Nanobody design against the phosphocarrier protein HPr from Bacillota

Target sequence: MKSRTYTIQNSIGLHARPAALFVKQATEFDAKIKVLKDSKEADAKSIISIMALGAKKGTDIMITADGPDDEKAIDALIKLLDSFTD

Starting nanobody, numbered sequentially along the chain: QVQLAETGGGLVQPGGARTLSCAASESSYLILGMGWYRQAPGKPRELVAEITLYGQEEYGDSLKGRFTISRDNAANTVNLQMNNLAPEDTALYYCNAFTLYRRLFSDYWGQGTQVTVSS

This is the structural model for those sequences.
Amino acid sequence: MKSRTYTIQNSIGLHARPAALFVKQATEFDAKIKVLKDSKEADAKSIISIMALGAKKGTDIMITADGPDDEKAIDALIKLLDSFTD
Amino acid sequence: QVQLAETGGGLVQPGGARTLSCAASESSYLILGMGWYRQAPGKPRELVAEITLYGQEEYGDSLKGRFTISRDNAANTVNLQMNNLAPEDTALYYCNAFTLYRRLFSDYWGQGTQVTVSS
């Protein structure tokens, strides 16, 4: 199991379109992937779960991945989050 | 599929205001967000505003404060209030719905409604 903290950088956060891209990428990995915000936990492979977090600019999240490709999954998702620009 | 009907376009004087409306057809598709894009001649289509299933709003750069998106749950409609319009706001305004159906994400677009700002 691997985990990494990330602070949302883009001005609008994980709204519908960035959330869809995040979910699509997470689905490419075998690991069980979760995103934690405050005391809420979201399945990274569920668009409804991710959108319900309400993660926006300045929000700290923790991405956890548990499985054979856990490190690759986290690296890819962080790279994707960094690609979301204003 | 989702069909989108736009209303509210037309000619307006500089400094004026206008409300655009977009109604989505009933569908088995989950609408994750609805909003407006615009395209001026010779320019790429750009985001104007979007409102999500959870009421989160997004605006194009430089448009926040002048433009306000809202949704009317009773009519399955989104409205764009545009204030203090200037010639650079002249464009074809497109309604968009971002949807999910059977694990597929798709965009649906209206025909576009022209807003023209001229003296």

All structures and binding effects here are predictions, and experiments might show something different.

Step 1. Asn96Thr, in the binder's CDR3, was expected to hurt binding badly. Asn96 had hydrogen-bonded to Arg17, on a target helix, and with threonine the nanobody could not be placed reliably. The shorter, branched side chain probably could not reach the arginine as the amide had.

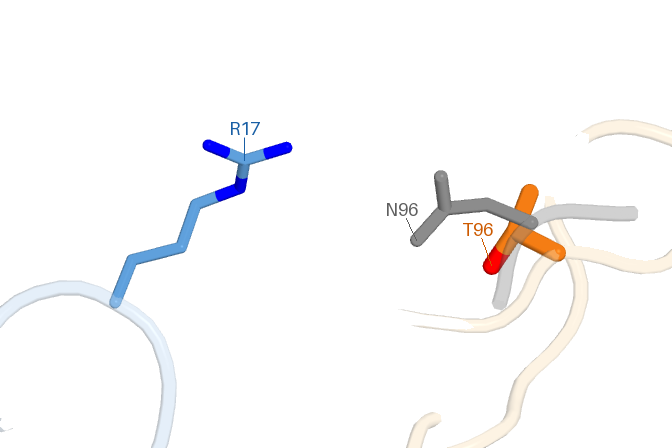
Asn96Thr beside target Arg17, with the old side chain in gray, the new one in orange and target residues in blue. In every panel, a dashed line is a polar contact in that particular model; the text counts only contacts that most of the models share.

Step 2. Leu53His and Tyr54Gly in CDR2, with Phe105Ile in CDR3, were expected to hurt severely. Leu53 had only grazed target Ile48, but Tyr54 had rested on target Met51 and Ala52, and Phe105 on Ala20 and Ile47. No dependable complex emerged. Removing two rings from this nonpolar surface was a plausible cause.

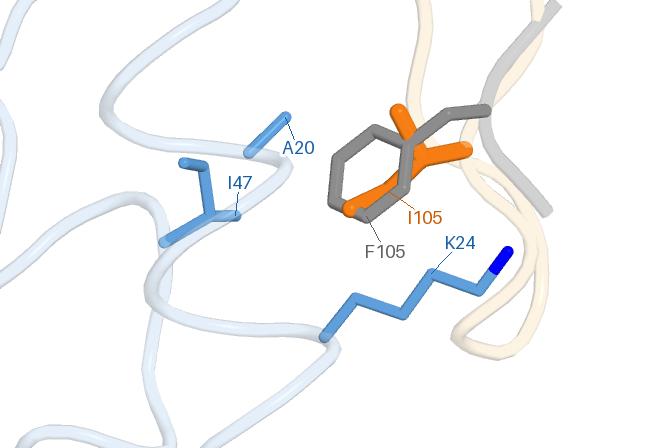
Phe105Ile with target Ala20, Lys24 and Ile47.

Step 3. Leu32Met, Glu50Lys and Tyr54Trp together brought a large expected loss, leaving the binding mode uncertain. Leu32 in CDR1 had packed against target Ile47 and Met51, close to Tyr54. Glu50 in CDR2 had formed a salt bridge with target Arg17, so lysine there may have turned attraction into repulsion, though it was not tested alone.

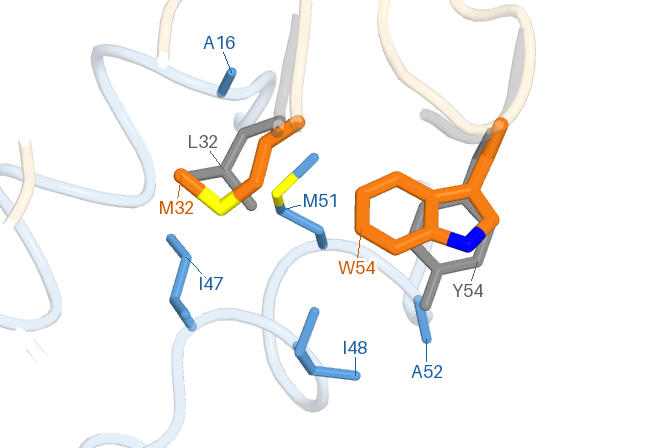
Tyr54Trp and Leu32Met laid onto the earlier design's pose, near target Ile47, Ile48, Met51 and Ala52.

Step 4. Thr52Ser, Tyr54Phe and Glu58Ile, all in CDR2, were expected to help, and this design became the baseline. Ser52 still brushed target His15 and Met51 but no longer Ala16. Phe54 kept the packing on target Met51 and Ala52, and Ile58 that on Ile12 and His15. With contacts so similar, the gain may have come from shedding a hydroxyl and a charge next to largely nonpolar partners.

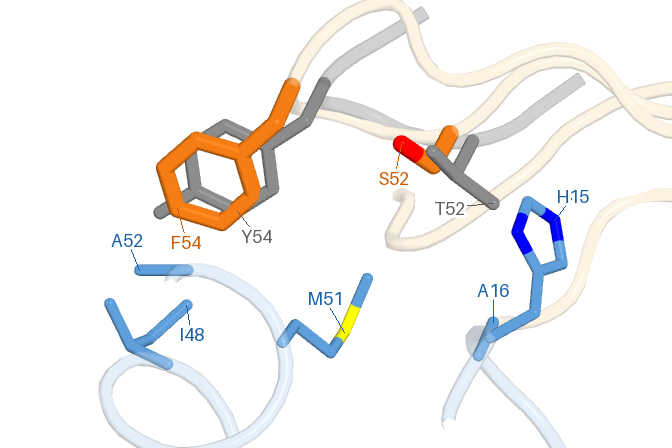
Tyr54Phe and Thr52Ser with target His15, Ala16, Ile48, Met51 and Ala52.

Step 5. Gln56Thr, Phe105Tyr and Asp107Trp were expected to hurt considerably. In the baseline, Gln56 in CDR2 hydrogen-bonded to target His15, Phe105 lay against Ala20, Lys24 and Ile47, and Asp107 in CDR3 formed a salt bridge with Arg17. The variant had no trustworthy pose, perhaps because two polar partners were replaced at once.

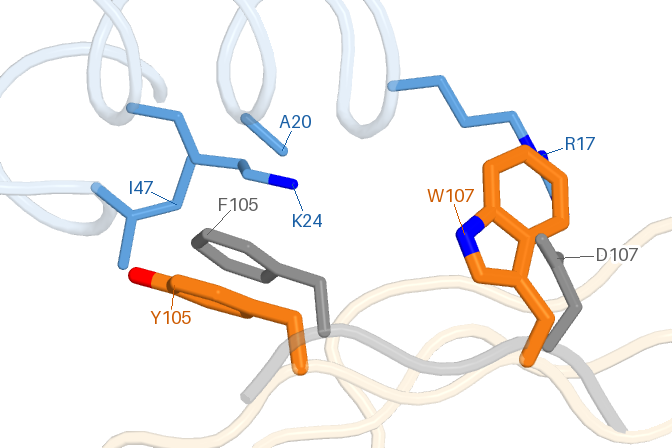
Phe105Tyr and Asp107Trp laid onto the earlier design's pose, near target Arg17, Ala20, Lys24 and Ile47.

Step 6. The combination of Ser52Leu, Ile58Leu and Asp107Gln was expected to do serious harm, and no reliable arrangement was found. Leucine added bulk where Ser52 had lightly touched target His15 and Met51, and reshaped the side chain at 58 that had met Ile12 and His15. Glutamine removed a charge facing target Arg17. Any of these could have contributed.

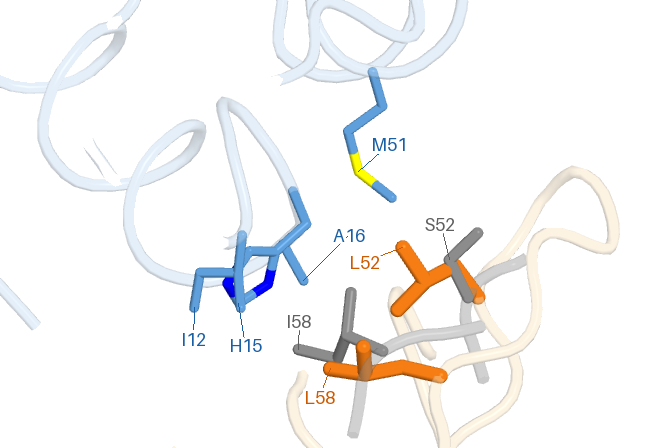
Ser52Leu and Ile58Leu with target Ile12, His15, Ala16 and Met51.

Step 7. Leu30Ile, Phe98Leu and Phe105Tyr were expected to hurt. In CDR1, Ile30 lost the faint contact Leu30 had made with target Ile48. In CDR3, Leu98 still met target Ala16 and Arg17 but no longer Ala20, while Tyr105 kept the contacts of Phe105. This suggested that leucine covered the helix less fully than the ring at 98.

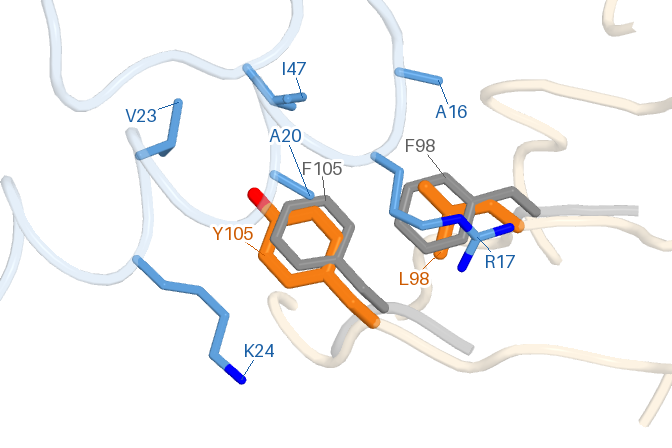
Phe105Tyr and Phe98Leu with target Ala16, Arg17, Ala20, Lys24 and Ile47.

Step 8. Gln56Glu alone was expected to make little difference, and the baseline stayed. The binder's Glu56 still packed on target His15 but gave up the hydrogen bond to it, gaining packing and a salt bridge with the target's loop residue Lys56. One polar interaction apparently paid for the other.

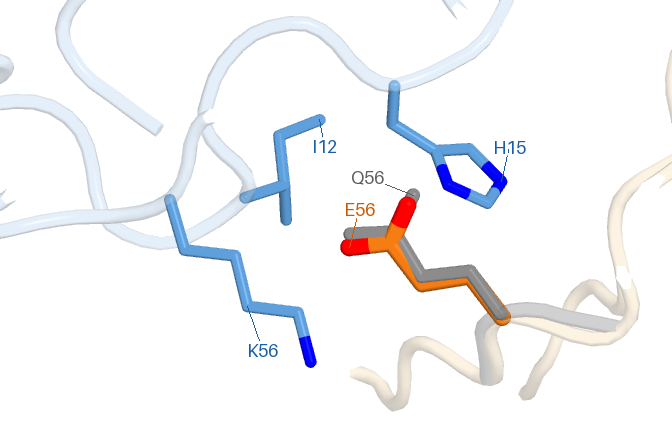
Gln56Glu with target Ile12, His15 and Lys56.

Step 9. Ile58Trp, Asn96Glu and Asp107Trp were expected to hurt as a set. Trp58 left target Ile12 and lay against Leu14, His15 and Lys56. Target Arg17 lost its hydrogen bond from position 96 and its salt bridges from Asp107 and Glu50, although Trp107 packed against it. Phe105 also lost target Lys24. New hydrogen bonds, from Glu50 to the target's Ala16 backbone and from the binder's Glu57 backbone to target Lys56, seemingly did not compensate.

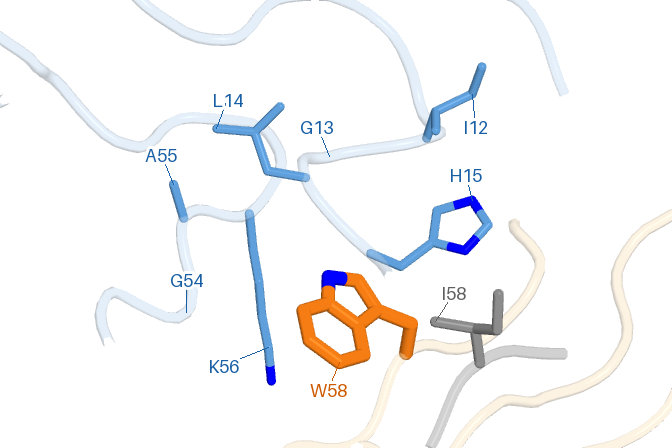
Ile58Trp with target Ile12, Leu14, His15 and Lys56.

Step 10. Gly33Ala, in CDR1, was expected to help and was carried into the baseline. Glycine had made no lasting contact, whereas alanine lightly touched target His15 and Ala16. The methyl group may have filled a small gap or steadied the binder's backbone.

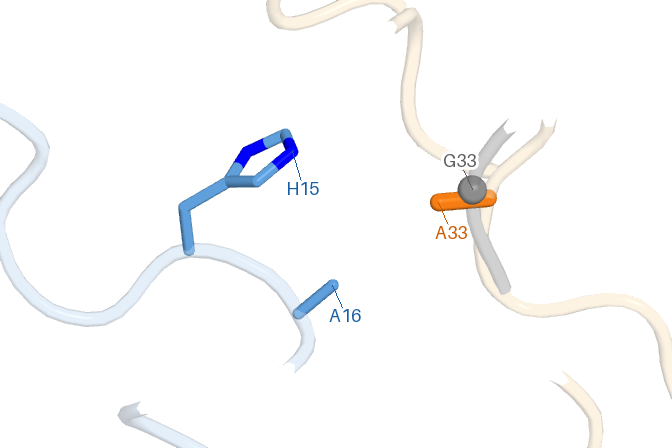
Gly33Ala with target His15 and Ala16.

Step 11. Phe54Trp, Ile58Val and Asp107Glu were expected to hurt sharply. Trp54 kept the packing on target Ile48, Met51 and Ala52, and Glu107 still paired with Arg17, but Val58 held only Ile12. Gln56 lost target His15, and Glu50 traded its Arg17 salt bridge for packing on His15 and a bond to the Ala16 backbone. The binder's Leu47 newly met target Ile12. Conservative mutations thus appeared to disturb the polar contacts nearby.

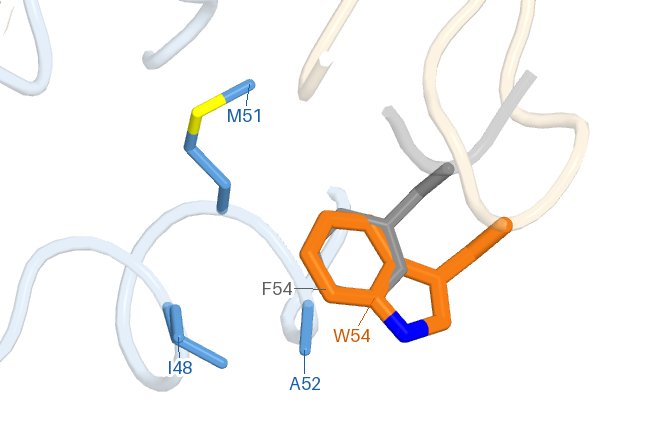
Phe54Trp with target Ile48, Met51 and Ala52.

Step 12. With Phe54Trp, Phe98Tyr and Phe105Asn, the expected harm was large. Trp54 again retained its partners, but Tyr98 lost target Arg17, and Asn105 merely grazed Ile47, leaving Ala20 and Lys24. Gln56 moved from target His15 to the Met51 backbone. A small polar residue at 105 was probably a poor substitute for a ring, though the other mutations may have shared the blame.

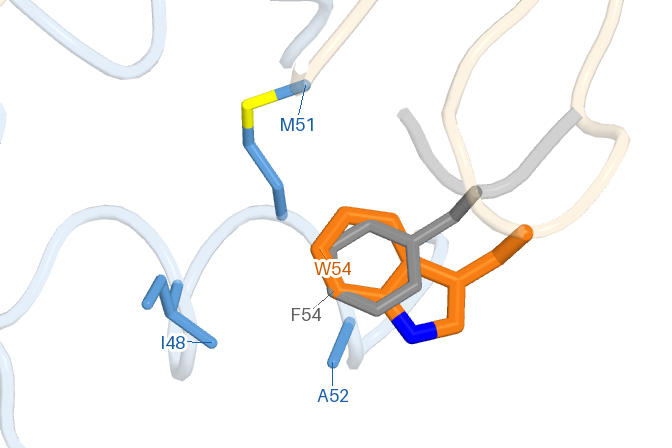
Phe54Trp beside target Ile48, Met51 and Ala52.

Step 13. Ser52Asp, Gln56Leu and Ile58Thr were expected to hurt a great deal. Asp52 pressed a charge against the target's nonpolar Met51, Leu56 packed on His15 but could not hydrogen-bond to it, and Thr58 made no steady contact. Glu50 also lost its bond to target His15. The weakened hold on this loop likely mattered.

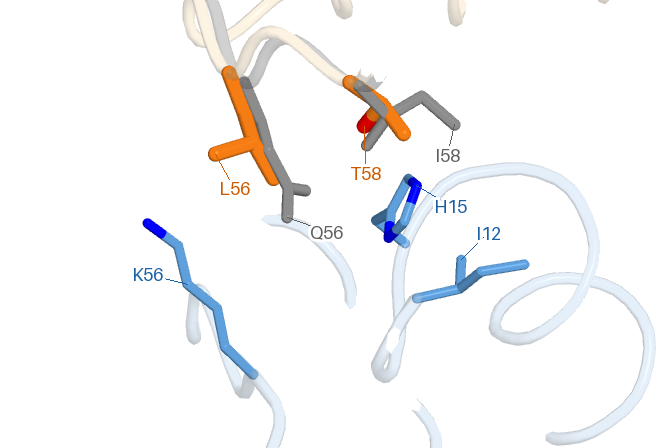
Gln56Leu and Ile58Thr with target Ile12, His15 and Lys56.

Step 14. Glu50Gln, Phe98Gln and Leu100Tyr were expected to be very damaging, and the complex could not be modelled with confidence. Glu50 had bonded to target His15 and Arg17, Phe98 had covered Ala16, Arg17 and Ala20, and Leu100 in CDR3 had just reached Ile47. Taking both a charge and a ring away from Arg17 offered a possible explanation.

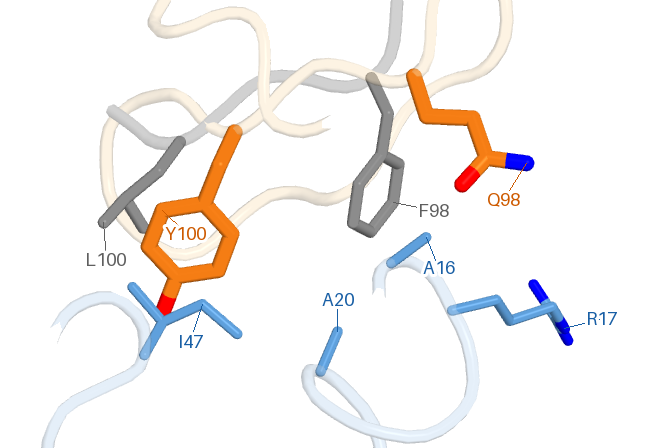
Phe98Gln and Leu100Tyr with target Ala16, Arg17, Ala20 and Ile47.

Step 15. Ser52Thr, Ile58Tyr and Ser106Thr were expected to hurt. Thr52 packed on target Met51, and position 106 in CDR3 made no steady contact either way. Tyr58 kept target His15 but lost Ile12, while Gln56 swapped His15 for the Met51 backbone. The losses again centered on the target's His15 loop, which may explain the decline.

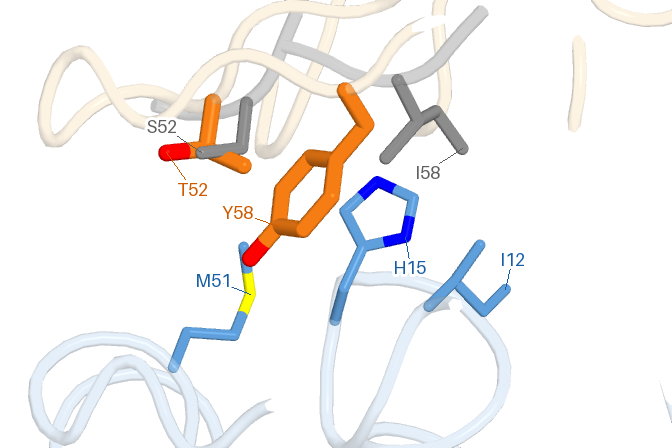
Ile58Tyr and Ser52Thr with target Ile12, His15 and Met51.

Step 16. Phe105Tyr by itself was expected to leave binding about the same and was not adopted. Tyrosine kept target Ala20 and Lys24 while losing Ile47. This tolerance suggested that the other mutations were mainly responsible in steps 5 and 7.

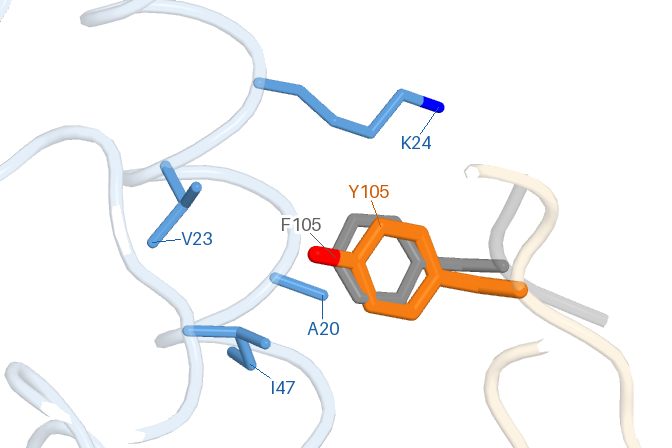
Phe105Tyr with target Ala20, Val23, Lys24 and Ile47.

Step 17. Tyr29His, Gln56Glu and Leu100Asp were expected to help, and became the baseline. Position 29 in CDR1 still made no steady contact, and Asp100 brushed target Ile47 as leucine had. Glu56 kept the hydrogen bond to target His15 and added packing on Lys56. The binder's unchanged Arg103 newly packed on target Thr27 and hydrogen-bonded to the Lys45 backbone. Since Gln56Glu alone had been neutral on an earlier baseline, the gain may have involved a shift in CDR3, but no single mutation could be credited.

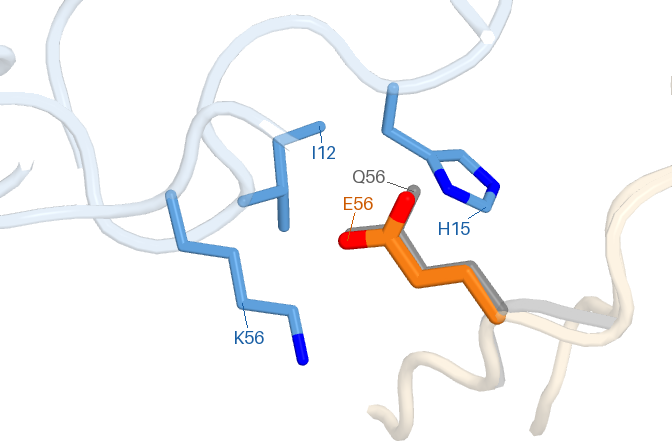
Gln56Glu with target Ile12, His15 and Lys56.

The design from step 17 was the best overall, with a confidently modelled interface and much better predicted binding than the start. It carried Tyr29His, Gly33Ala, Thr52Ser, Tyr54Phe, Gln56Glu, Glu58Ile and Leu100Asp.

Final sequence: QVQLAETGGGLVQPGGARTLSCAASESSHLILAMGWYRQAPGKPRELVAEISLFGEEIYGDSLKGRFTISRDNAANTVNLQMNNLAPEDTALYYCNAFTDYRRLFSDYWGQGTQVTVSS

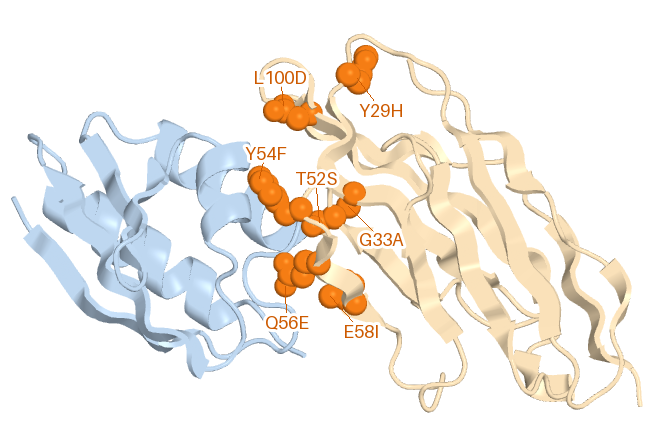
The final complex, with the target in pale blue, the binder in pale orange and side chains that differ from the start as orange spheres.

The predictions favored a binder that surrounded target Arg17 with acids at 50 and 107, asparagine at 96 and phenylalanine at 98. On the target's nonpolar helical surface, they favored leucines at 30 and 32 and phenylalanine at 54 against Ile47, Ile48, Met51 and Ala52. A ring at 105, either phenylalanine or tyrosine, suited target Ala20 and Lys24, with Arg103 extending the interface to Thr27 and Lys45. Around target Ile12 and His15, the preferred binder residues were isoleucine at 58, glutamine or glutamate at 56, and small side chains, alanine and serine, at 33 and 52.

The clearest mutation to avoid was Asn96Thr, which was expected to hurt on its own. The other warnings came only from combined mutations: the predictions disfavored designs that altered the partners of target Arg17, removed the rings at binder positions 54, 98 or 105, put tryptophan at 54, or replaced Ile58.